Mutational trials of a minibinder against a clostridial ABC-type quaternary amine transporter

The target was an ABC-type quaternary amine transporter from Clostridia.

Target sequence: MSLNIEDLKVSLQKKEILHGISLEIQEGEFVSLLGKSGCGKTTLLKCIAGLLEQESGDIRIQGASVMDRQPKNRGTVIVFQDLRLFPHMTAEKNIAFPMELKKVPKKERKERVEELLRAVQLPGFGKRRMREMSGGQMQRVALARALAAEPRVLLLDEPFSGLDEGLRTEMARLVRKLHEAWKITTILVTHDKAEALRMSDRIALMEDGQILQYGTPEQMFCHPKTKKVAEYFGKVNYISGEVTGGRFVSPLFEKRTELPDGAYDAMIRPYSVRLQEKGDYAVEEVTFMGEMTEIRVRVPEKISPGGSILCQRMEGPGRPGRFRAGMKAGLAVETEGAVLFGHGMA

Starting binder sequence: MKSMMENVLQMMEIVEMAMNPSDPRLKRMIELLEEMKAGIDENGAENVDVEEFRKILDELYRIVPSDMLGYKKFIENIDETEELLKKL

Predicted complex (target, then binder):
Amino acid sequence: MSLNIEDLKVSLQKKEILHGISLEIQEGEFVSLLGKSGCGKTTLLKCIAGLLEQESGDIRIQGASVMDRQPKNRGTVIVFQDLRLFPHMTAEKNIAFPMELKKVPKKERKERVEELLRAVQLPGFGKRRMREMSGGQMQRVALARALAAEPRVLLLDEPFSGLDEGLRTEMARLVRKLHEAWKITTILVTHDKAEALRMSDRIALMEDGQILQYGTPEQMFCHPKTKKVAEYFGKVNYISGEVTGGRFVSPLFEKRTELPDGAYDAMIRPYSVRLQEKGDYAVEEVTFMGEMTEIRVRVPEKISPGGSILCQRMEGPGRPGRFRAGMKAGLAVETEGAVLFGHGMA
Amino acid sequence: MKSMMENVLQMMEIVEMAMNPSDPRLKRMIELLEEMKAGIDENGAENVDVEEFRKILDELYRIVPSDMLGYKKFIENIDETEELLKKL
């Protein structure tokens, strides 16, 4: 086990920011801390690095508590959102800095800088000054510098914030590729669910200084523990029904369950709803989105709170059965992905 | 006793970790420390411009925020660097 956090509590200016965080991360694992701005993600990251003092709890790296260690002795390295590169030093001098701190011989430093520049896809950039480089190139230099420190745990603080979509995708691939090659235990702090879903071995969803759920991307998206988690990862429909004798029953579908008898809301993703040409529900709104079309259908509120069901269907050449506002439709639900929440559950 | 370069590198590390984008003093400190490092890289610690380095250390001492993370260690590095300069 590479990193273990036990009941970590942190207050800043007498306001509790972390409310007893517990989290375990395996050696070589890529974990995302996901949540809205202000939920405590960066605070947790700084505590791991020793830049903030916790009120209580413990942090262990490779089985040993680091609470009595200075930041430089924890084996952690942060790549900050503002990168904190030395602006008047070249790329190669920035990358070499951690090795200079460790007294790595000059010849070895030069060889490793060249290797790291190739690894971050900047061959030949050693003599470039920071002001001569793009934001994405500076991020690659910051990543190379972090790797030069040979961390036990790599901490990335919103590393893709401020990049356009194409560059963000490119950088995400690079970070994942480097992780796969080097197996450095990595924590990514992000507010972007798409980044967390595509990059992480596991995601810790944080809100108000607490972890709401911790699991693989598939577990987080397909098996949310609460409505709040489900809604964080995408649009949902809720279909009201009852469980009686191991079976959930609603006007739109039935499903076997081991849940106790009672009232439930079934969470169904819009792509699991299919429209049928015959039926009595009015199509209320149709929104073309390119690769898919989103269709809103009016239903009685007793079927679904808010009185509508959202359907998303993929577009393609020759696709028949176009729906327009004012048409009538039936609804069919793919039940395999349904998640049942008790009434009043958040 | 740490070498002059070791002291400068440690001061750079402390300021890097304490960086606050809204505090121009920290940006100025980074500029000054980069200048010292460049001088040592170009000339060797025994051949630095002693008067220029003293001016830099005096400015660093004057502007460093007393509430900066690592303040005590930063001041220790300034003092040690000044002692090393006296030996030149």

All structures and effects were computed rather than measured, with each outcome drawn from a comparison of modelled interfaces.

Trial 1 introduced E16M in helix 1 of the binder, where the glutamate lay against target F86, formed a salt bridge with target R145 and made a backbone hydrogen bond to target R84. Predicted binding was stronger, and this variant became the parent sequence. M16 gave up the salt bridge but kept the other interactions, suggesting that a flexible, nonpolar side chain suited the surroundings of the F86 ring better than a charged one.

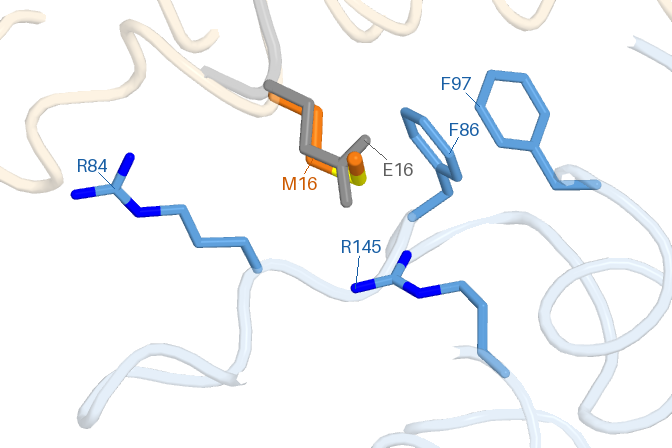
Binder mutation E16M with target R84, F86, F97 and R145, showing the old side chain in gray, the new one in orange and target residues in blue. Here and below, any dashes link polar atoms that lie close in one sampled model; some don't hold up in repeat predictions, and the text doesn't count them.

Trial 2 tested E34N in helix 2. The glutamate contacted target F86, H88 and M89 and hydrogen-bonded to the backbone of the latter two. Computed binding went down sharply, and E34 was retained. N34 only grazed H88 and M89, probably because the shorter, neutral side chain could not reproduce the carboxylate's hydrogen bonds to this target loop.

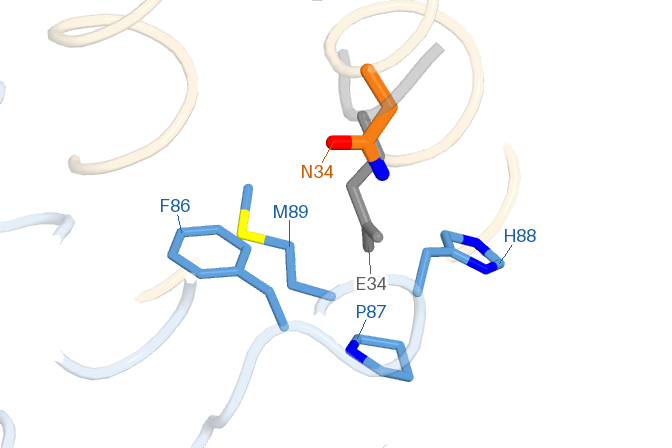
Binder mutation E34N with target F86, P87, H88 and M89.

Trial 3 combined M17H and M19A. Binder M17, in helix 1, rested on target L51 and F80, while binder M19, in the following loop, lay along target R84; both made backbone hydrogen bonds to R84. The pair left predicted binding about the same and was not adopted. H17 still met L51 and F80, but A19 scarcely reached R84, and both hydrogen bonds were lost. New interactions with R84, a backbone hydrogen bond from binder A18 and packing by binder P21, may have compensated.

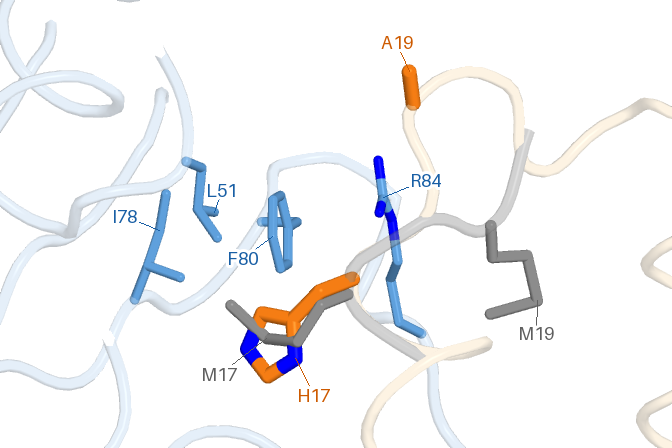
Binder mutations M17H and M19A with target L51, I78, F80 and R84.

Trial 4 paired M17L, at the position facing target L51 and F80, with K37Y in helix 2, where the lysine touched target M89 and formed a salt bridge with target E100. The variant outperformed the parent sequence in silico, and both mutations were carried forward. L17 preserved the methionine's interactions, while Y37 lay across target M89, K93 and E100 and hydrogen-bonded to E100. Binder D41 exchanged an unfavorable approach to E100 for a salt bridge with K93. In addition, binder M12 gained contact with target M89 as binder E34 stopped packing against it, and binder M16 settled against target R84. The broad tyrosine ring and better charge pairing could explain the gain, although neither mutation was tested alone.

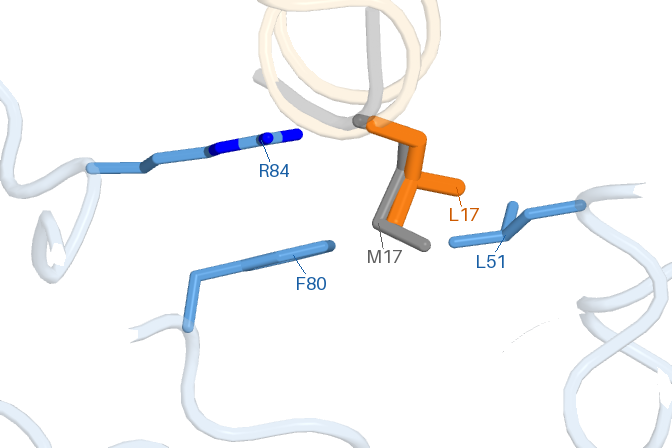
Binder mutation M17L with target L51, F80 and R84.

In trial 5, L9I altered a helix 1 leucine that sat against target F97, E100 and L101. The mutation was predicted to weaken binding and was discarded. I9 reached the same target residues; elsewhere, binder Y37 lost contact with target K93 and binder P21 gained contact with target D82. These changes did not clearly explain the result, though branching next to the backbone may have fitted this helical site less well.

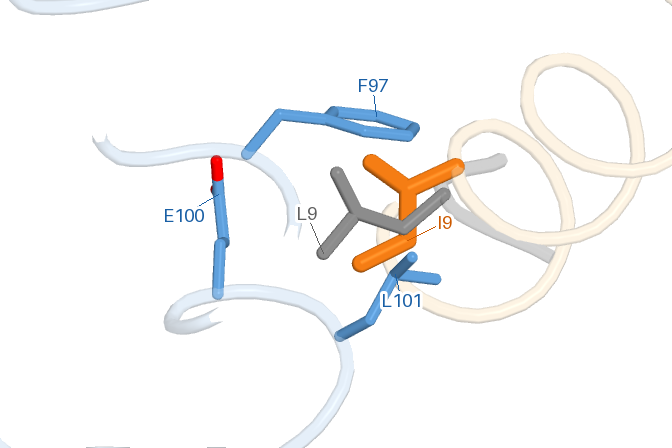
Binder mutation L9I with target F97, E100 and L101.

Trial 6 made the helix 1 mutation E6Q, neutralizing a glutamate that formed a salt bridge with target K103. Computed binding was essentially unchanged, so the parent sequence stood. Q6 leaned on K103 and hydrogen-bonded to the backbone of target E100, while binder L17 lost contact with target L51. The amide's interactions apparently made up for the missing charge pair.

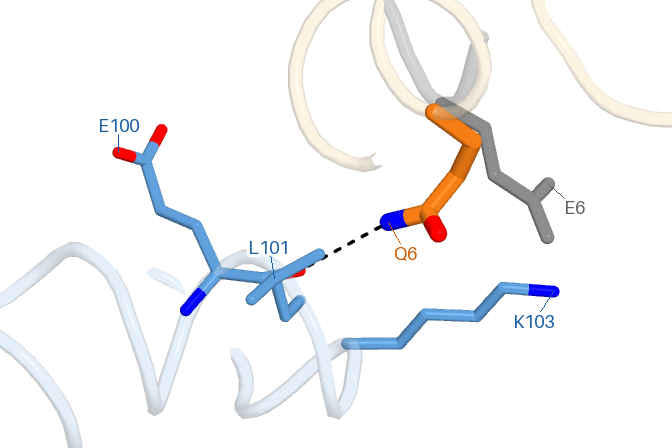
Binder mutation E6Q with target E100, L101 and K103.

Trial 7 examined M12V, at a helix 1 methionine nestled among target F86, M89 and F97. Predicted binding was far weaker, and M12 was kept. The binder could no longer be placed reliably, so no new contacts could be assigned. Valine was probably too short to fill this hydrophobic cluster, and it is also less favorable in a helix.

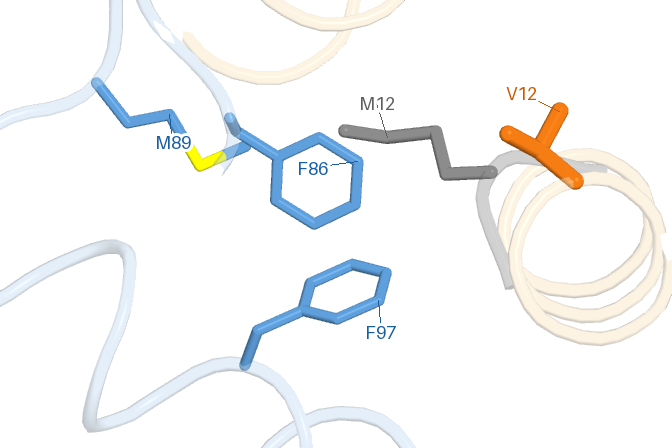
Binder mutation M12V with target F86, M89 and F97.

Trial 8 introduced M19E at the loop residue that lay along target R84 and made a backbone hydrogen bond to it. The variant performed much like the parent sequence in silico and was set aside. E19 only brushed target K46 and R84, forming no salt bridge. Binder M16 lost its packing against R84 and binder L17 its hydrogen bond, but binder A18 gained a backbone hydrogen bond to that arginine and binder P21 moved against it. The loop thus seemed able to hold R84 in more than one way.

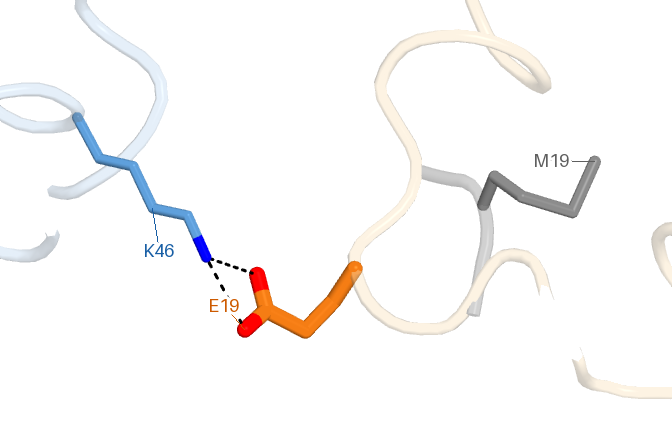
Binder mutation M19E with target K46, with the old binder superimposed on the new pose.

Trial 9 combined E13R and L17I in helix 1. Binder E13 rested on target F97 and L101, and binder L17 contacted target L51 and F80 while its backbone bonded to target R84. Together the mutations were predicted to diminish binding greatly, and neither was kept. No dependable bound arrangement emerged. A long cation near target R145, or a β-branched residue beside F80, might have disturbed the fit, but their effects could not be separated.

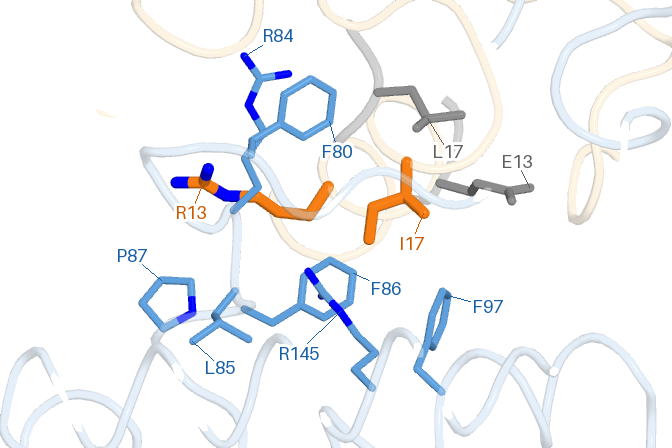
Binder mutations L17I and E13R with nearby target residues, including F80, R84, F86, F97 and R145.

Trial 10 tested L9V with Y37M. The leucine touched target F97, E100 and L101, and the tyrosine covered target M89, K93 and E100, with a hydrogen bond to the last. This variant underperformed by a wide margin in silico and was dropped. Its position on the target was too uncertain to interpret. Shrinking both side chains plausibly removed too much packing around E100, and methionine offered no hydroxyl for the hydrogen bond.

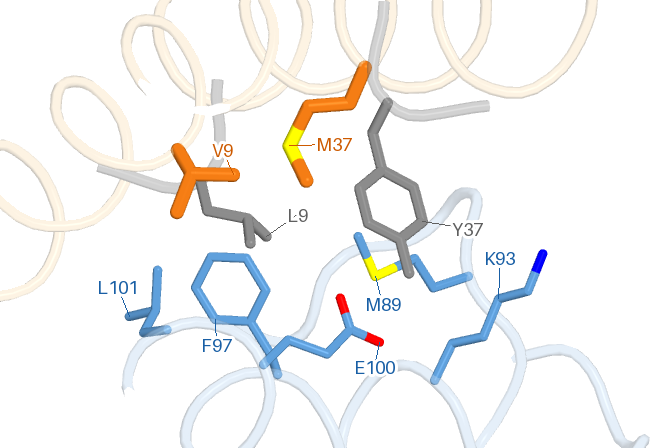
Binder mutations Y37M and L9V with target M89, K93, F97, E100 and L101.

In trial 11, E13W replaced the glutamate lying on target F97 and L101, and P21K replaced a loop proline that had only marginal contact with target D82. Computed binding fell steeply, leaving the parent sequence in place. The model gave no trustworthy placement of the binder. Tryptophan may have been too bulky for the site, or losing proline may have loosened the loop; the trial did not distinguish these possibilities.

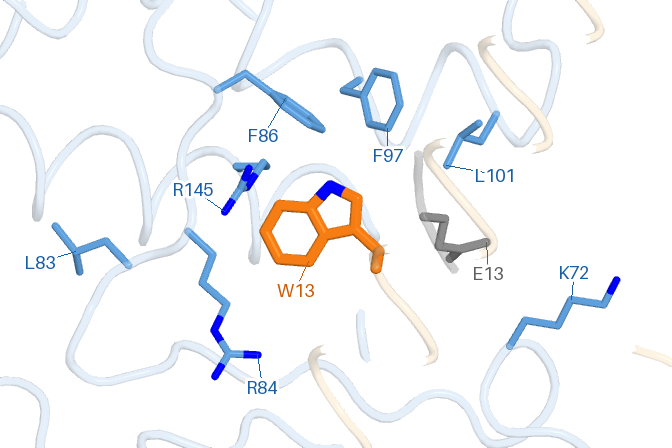
Binder mutation E13W with nearby target residues, including R84, F86, F97, L101 and R145.

Trial 12 brought I30Q and E34T into helix 2. Both original residues contacted target F86, and binder E34 also lay against target P87 and H88 and hydrogen-bonded to the backbone of target H88 and M89. Predicted binding was much weaker, and the pair was rejected. The modelled complex was too uncertain for contacts to be read. Threonine, like asparagine before it, probably fell short of the target backbone, and a polar glutamine beside F86 may have added to the loss.

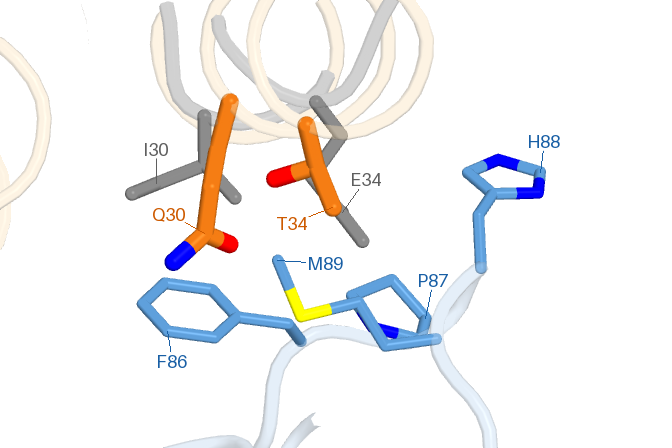
Binder mutations E34T and I30Q with target F86, P87, H88 and M89.

Trial 13 joined M16D with L17Q. Binder M16 packed against target R84 and F86, binder L17 against target L51 and F80, and each made a backbone hydrogen bond to R84. The combination was predicted to weaken binding severely and was not carried forward. D16 kept its hydrogen bond and formed a salt bridge with target R145 but lost the methionine's packing. Q17 retained only the L51 contact, and binder P21 came against target D82. In line with trial 1, a salt bridge appeared to be a poor substitute for nonpolar coverage of this region, although either mutation could have dominated.

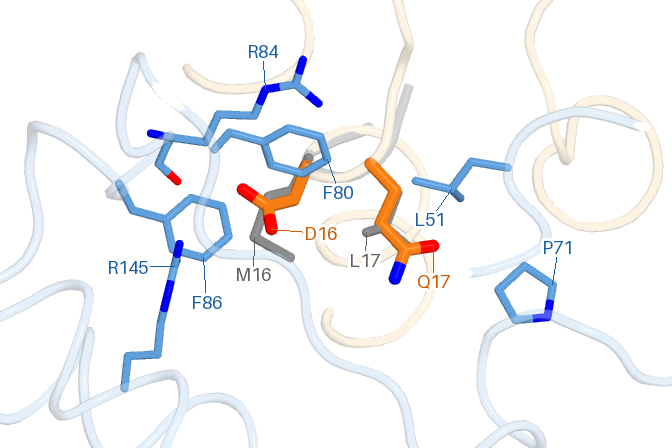
Binder mutations M16D and L17Q with target L51, P71, F80, R84, F86 and R145.

Trial 14 returned to the loop methionine alongside target R84 with M19Y. There was little change in computed binding, and M19 stayed. Y19 reproduced both the packing and the backbone hydrogen bond to R84, while binder L17 slipped away from target L51. Together with the alanine and glutamate variants, this suggested that side-chain identity mattered little at position 19.

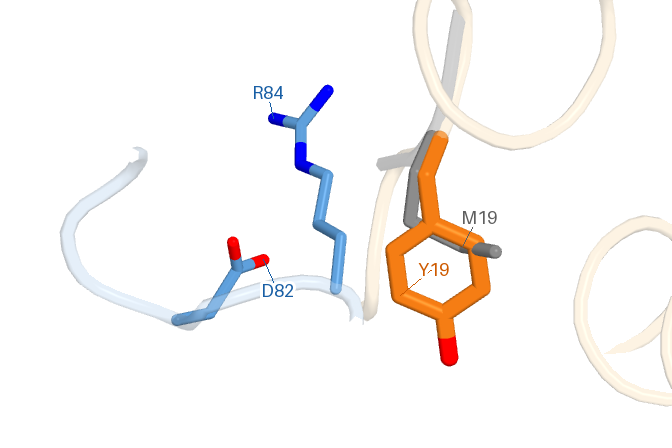
Binder mutation M19Y with target D82 and R84.

Trial 15 coupled E13N, at the residue resting on target F97 and L101, with Y37F, at the tyrosine that spanned target M89, K93 and E100. The variant underperformed the parent sequence in silico and was not retained. N13 kept the glutamate's partners, whereas F37 still touched M89 and E100 but lost the K93 contact and the hydrogen bond to E100. This pointed to a role for the tyrosine hydroxyl, without excluding a cost from E13N.

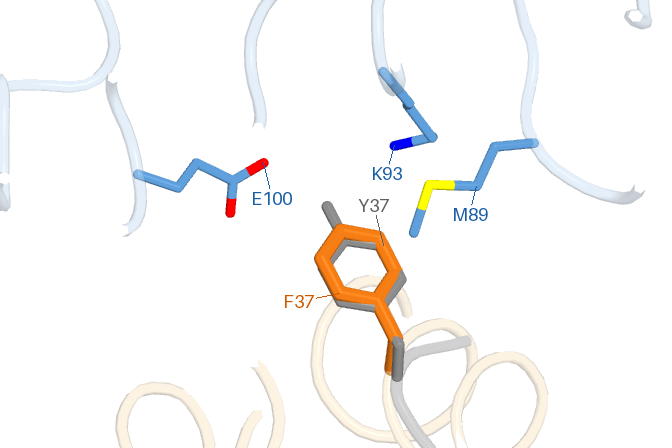
Binder mutation Y37F with target M89, K93 and E100.

Trial 16 placed E31W in helix 2, where the glutamate only skimmed target H88. Predicted binding remained comparable, and the mutation was not adopted. W31 made fuller contact with H88, while binder M16 ceased to pack against target R84. The added contact may have been too peripheral to matter, or may have been offset by that loss.

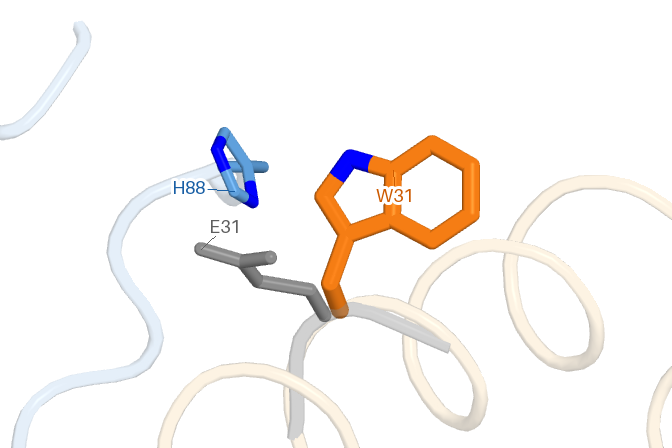
Binder mutation E31W with target H88.

Trial 17 combined E6D, at the salt bridge to target K103, with M16F, at the methionine lying on target R84 and F86. Computed binding went down, and both mutations were discarded. D6 maintained the salt bridge. F16 kept its packing and backbone hydrogen bond with R84 but left F86 for target F80 and R145. Binder L9 also lost contact with target L101, and binder P21 gained contact with target D82. The rigid ring may have fitted beside F86 less well than methionine did, though the shorter acid at position 6 could also have contributed.

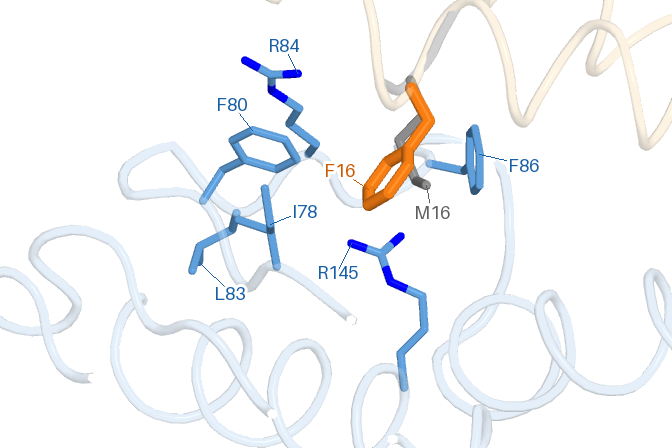
Binder mutation M16F with target I78, F80, L83, R84, F86 and R145.

The best design overall was the parent sequence established in trial 4, carrying E16M, M17L and K37Y. Its predicted binding was far stronger than that of the starting design, and its interface was modelled with confidence.

Final binder sequence: MKSMMENVLQMMEIVMLAMNPSDPRLKRMIELLEEMYAGIDENGAENVDVEEFRKILDELYRIVPSDMLGYKKFIENIDETEELLKKL

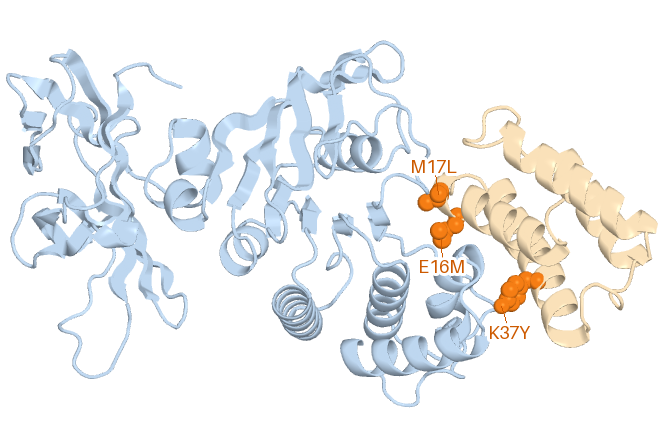
The whole final complex, with the target in pale blue, the binder in pale orange and the side chains introduced by E16M, M17L and K37Y as orange spheres.

Overall, the predictions favored a binder whose first helix covered the target's hydrophobic surface with closely fitting nonpolar side chains: leucine at position 9 against target F97 and L101, methionine at 12 among target F86, M89 and F97, methionine at 16 on F86, and leucine at 17 against target L51 and F80. Backbone hydrogen bonds to target R84 accompanied this packing, and no variant that replaced binder E13 or I30 matched the parent sequence. In helix 2, the predictions favored a glutamate at 34, long enough to reach the backbone of target H88 and M89, and a tyrosine at 37 that could both pack and hydrogen-bond to target E100, with binder D41 paired to target K93. Binder positions 6, 19 and 31 tolerated the single mutations tried but offered no predicted gain. The changes to avoid were short or β-branched replacements at 9, 12 and 34 and, on the less certain evidence of paired mutations, bulky residues at 13, aspartate or phenylalanine at 16, polar residues at 16 and 17 together, and loss of the tyrosine at 37.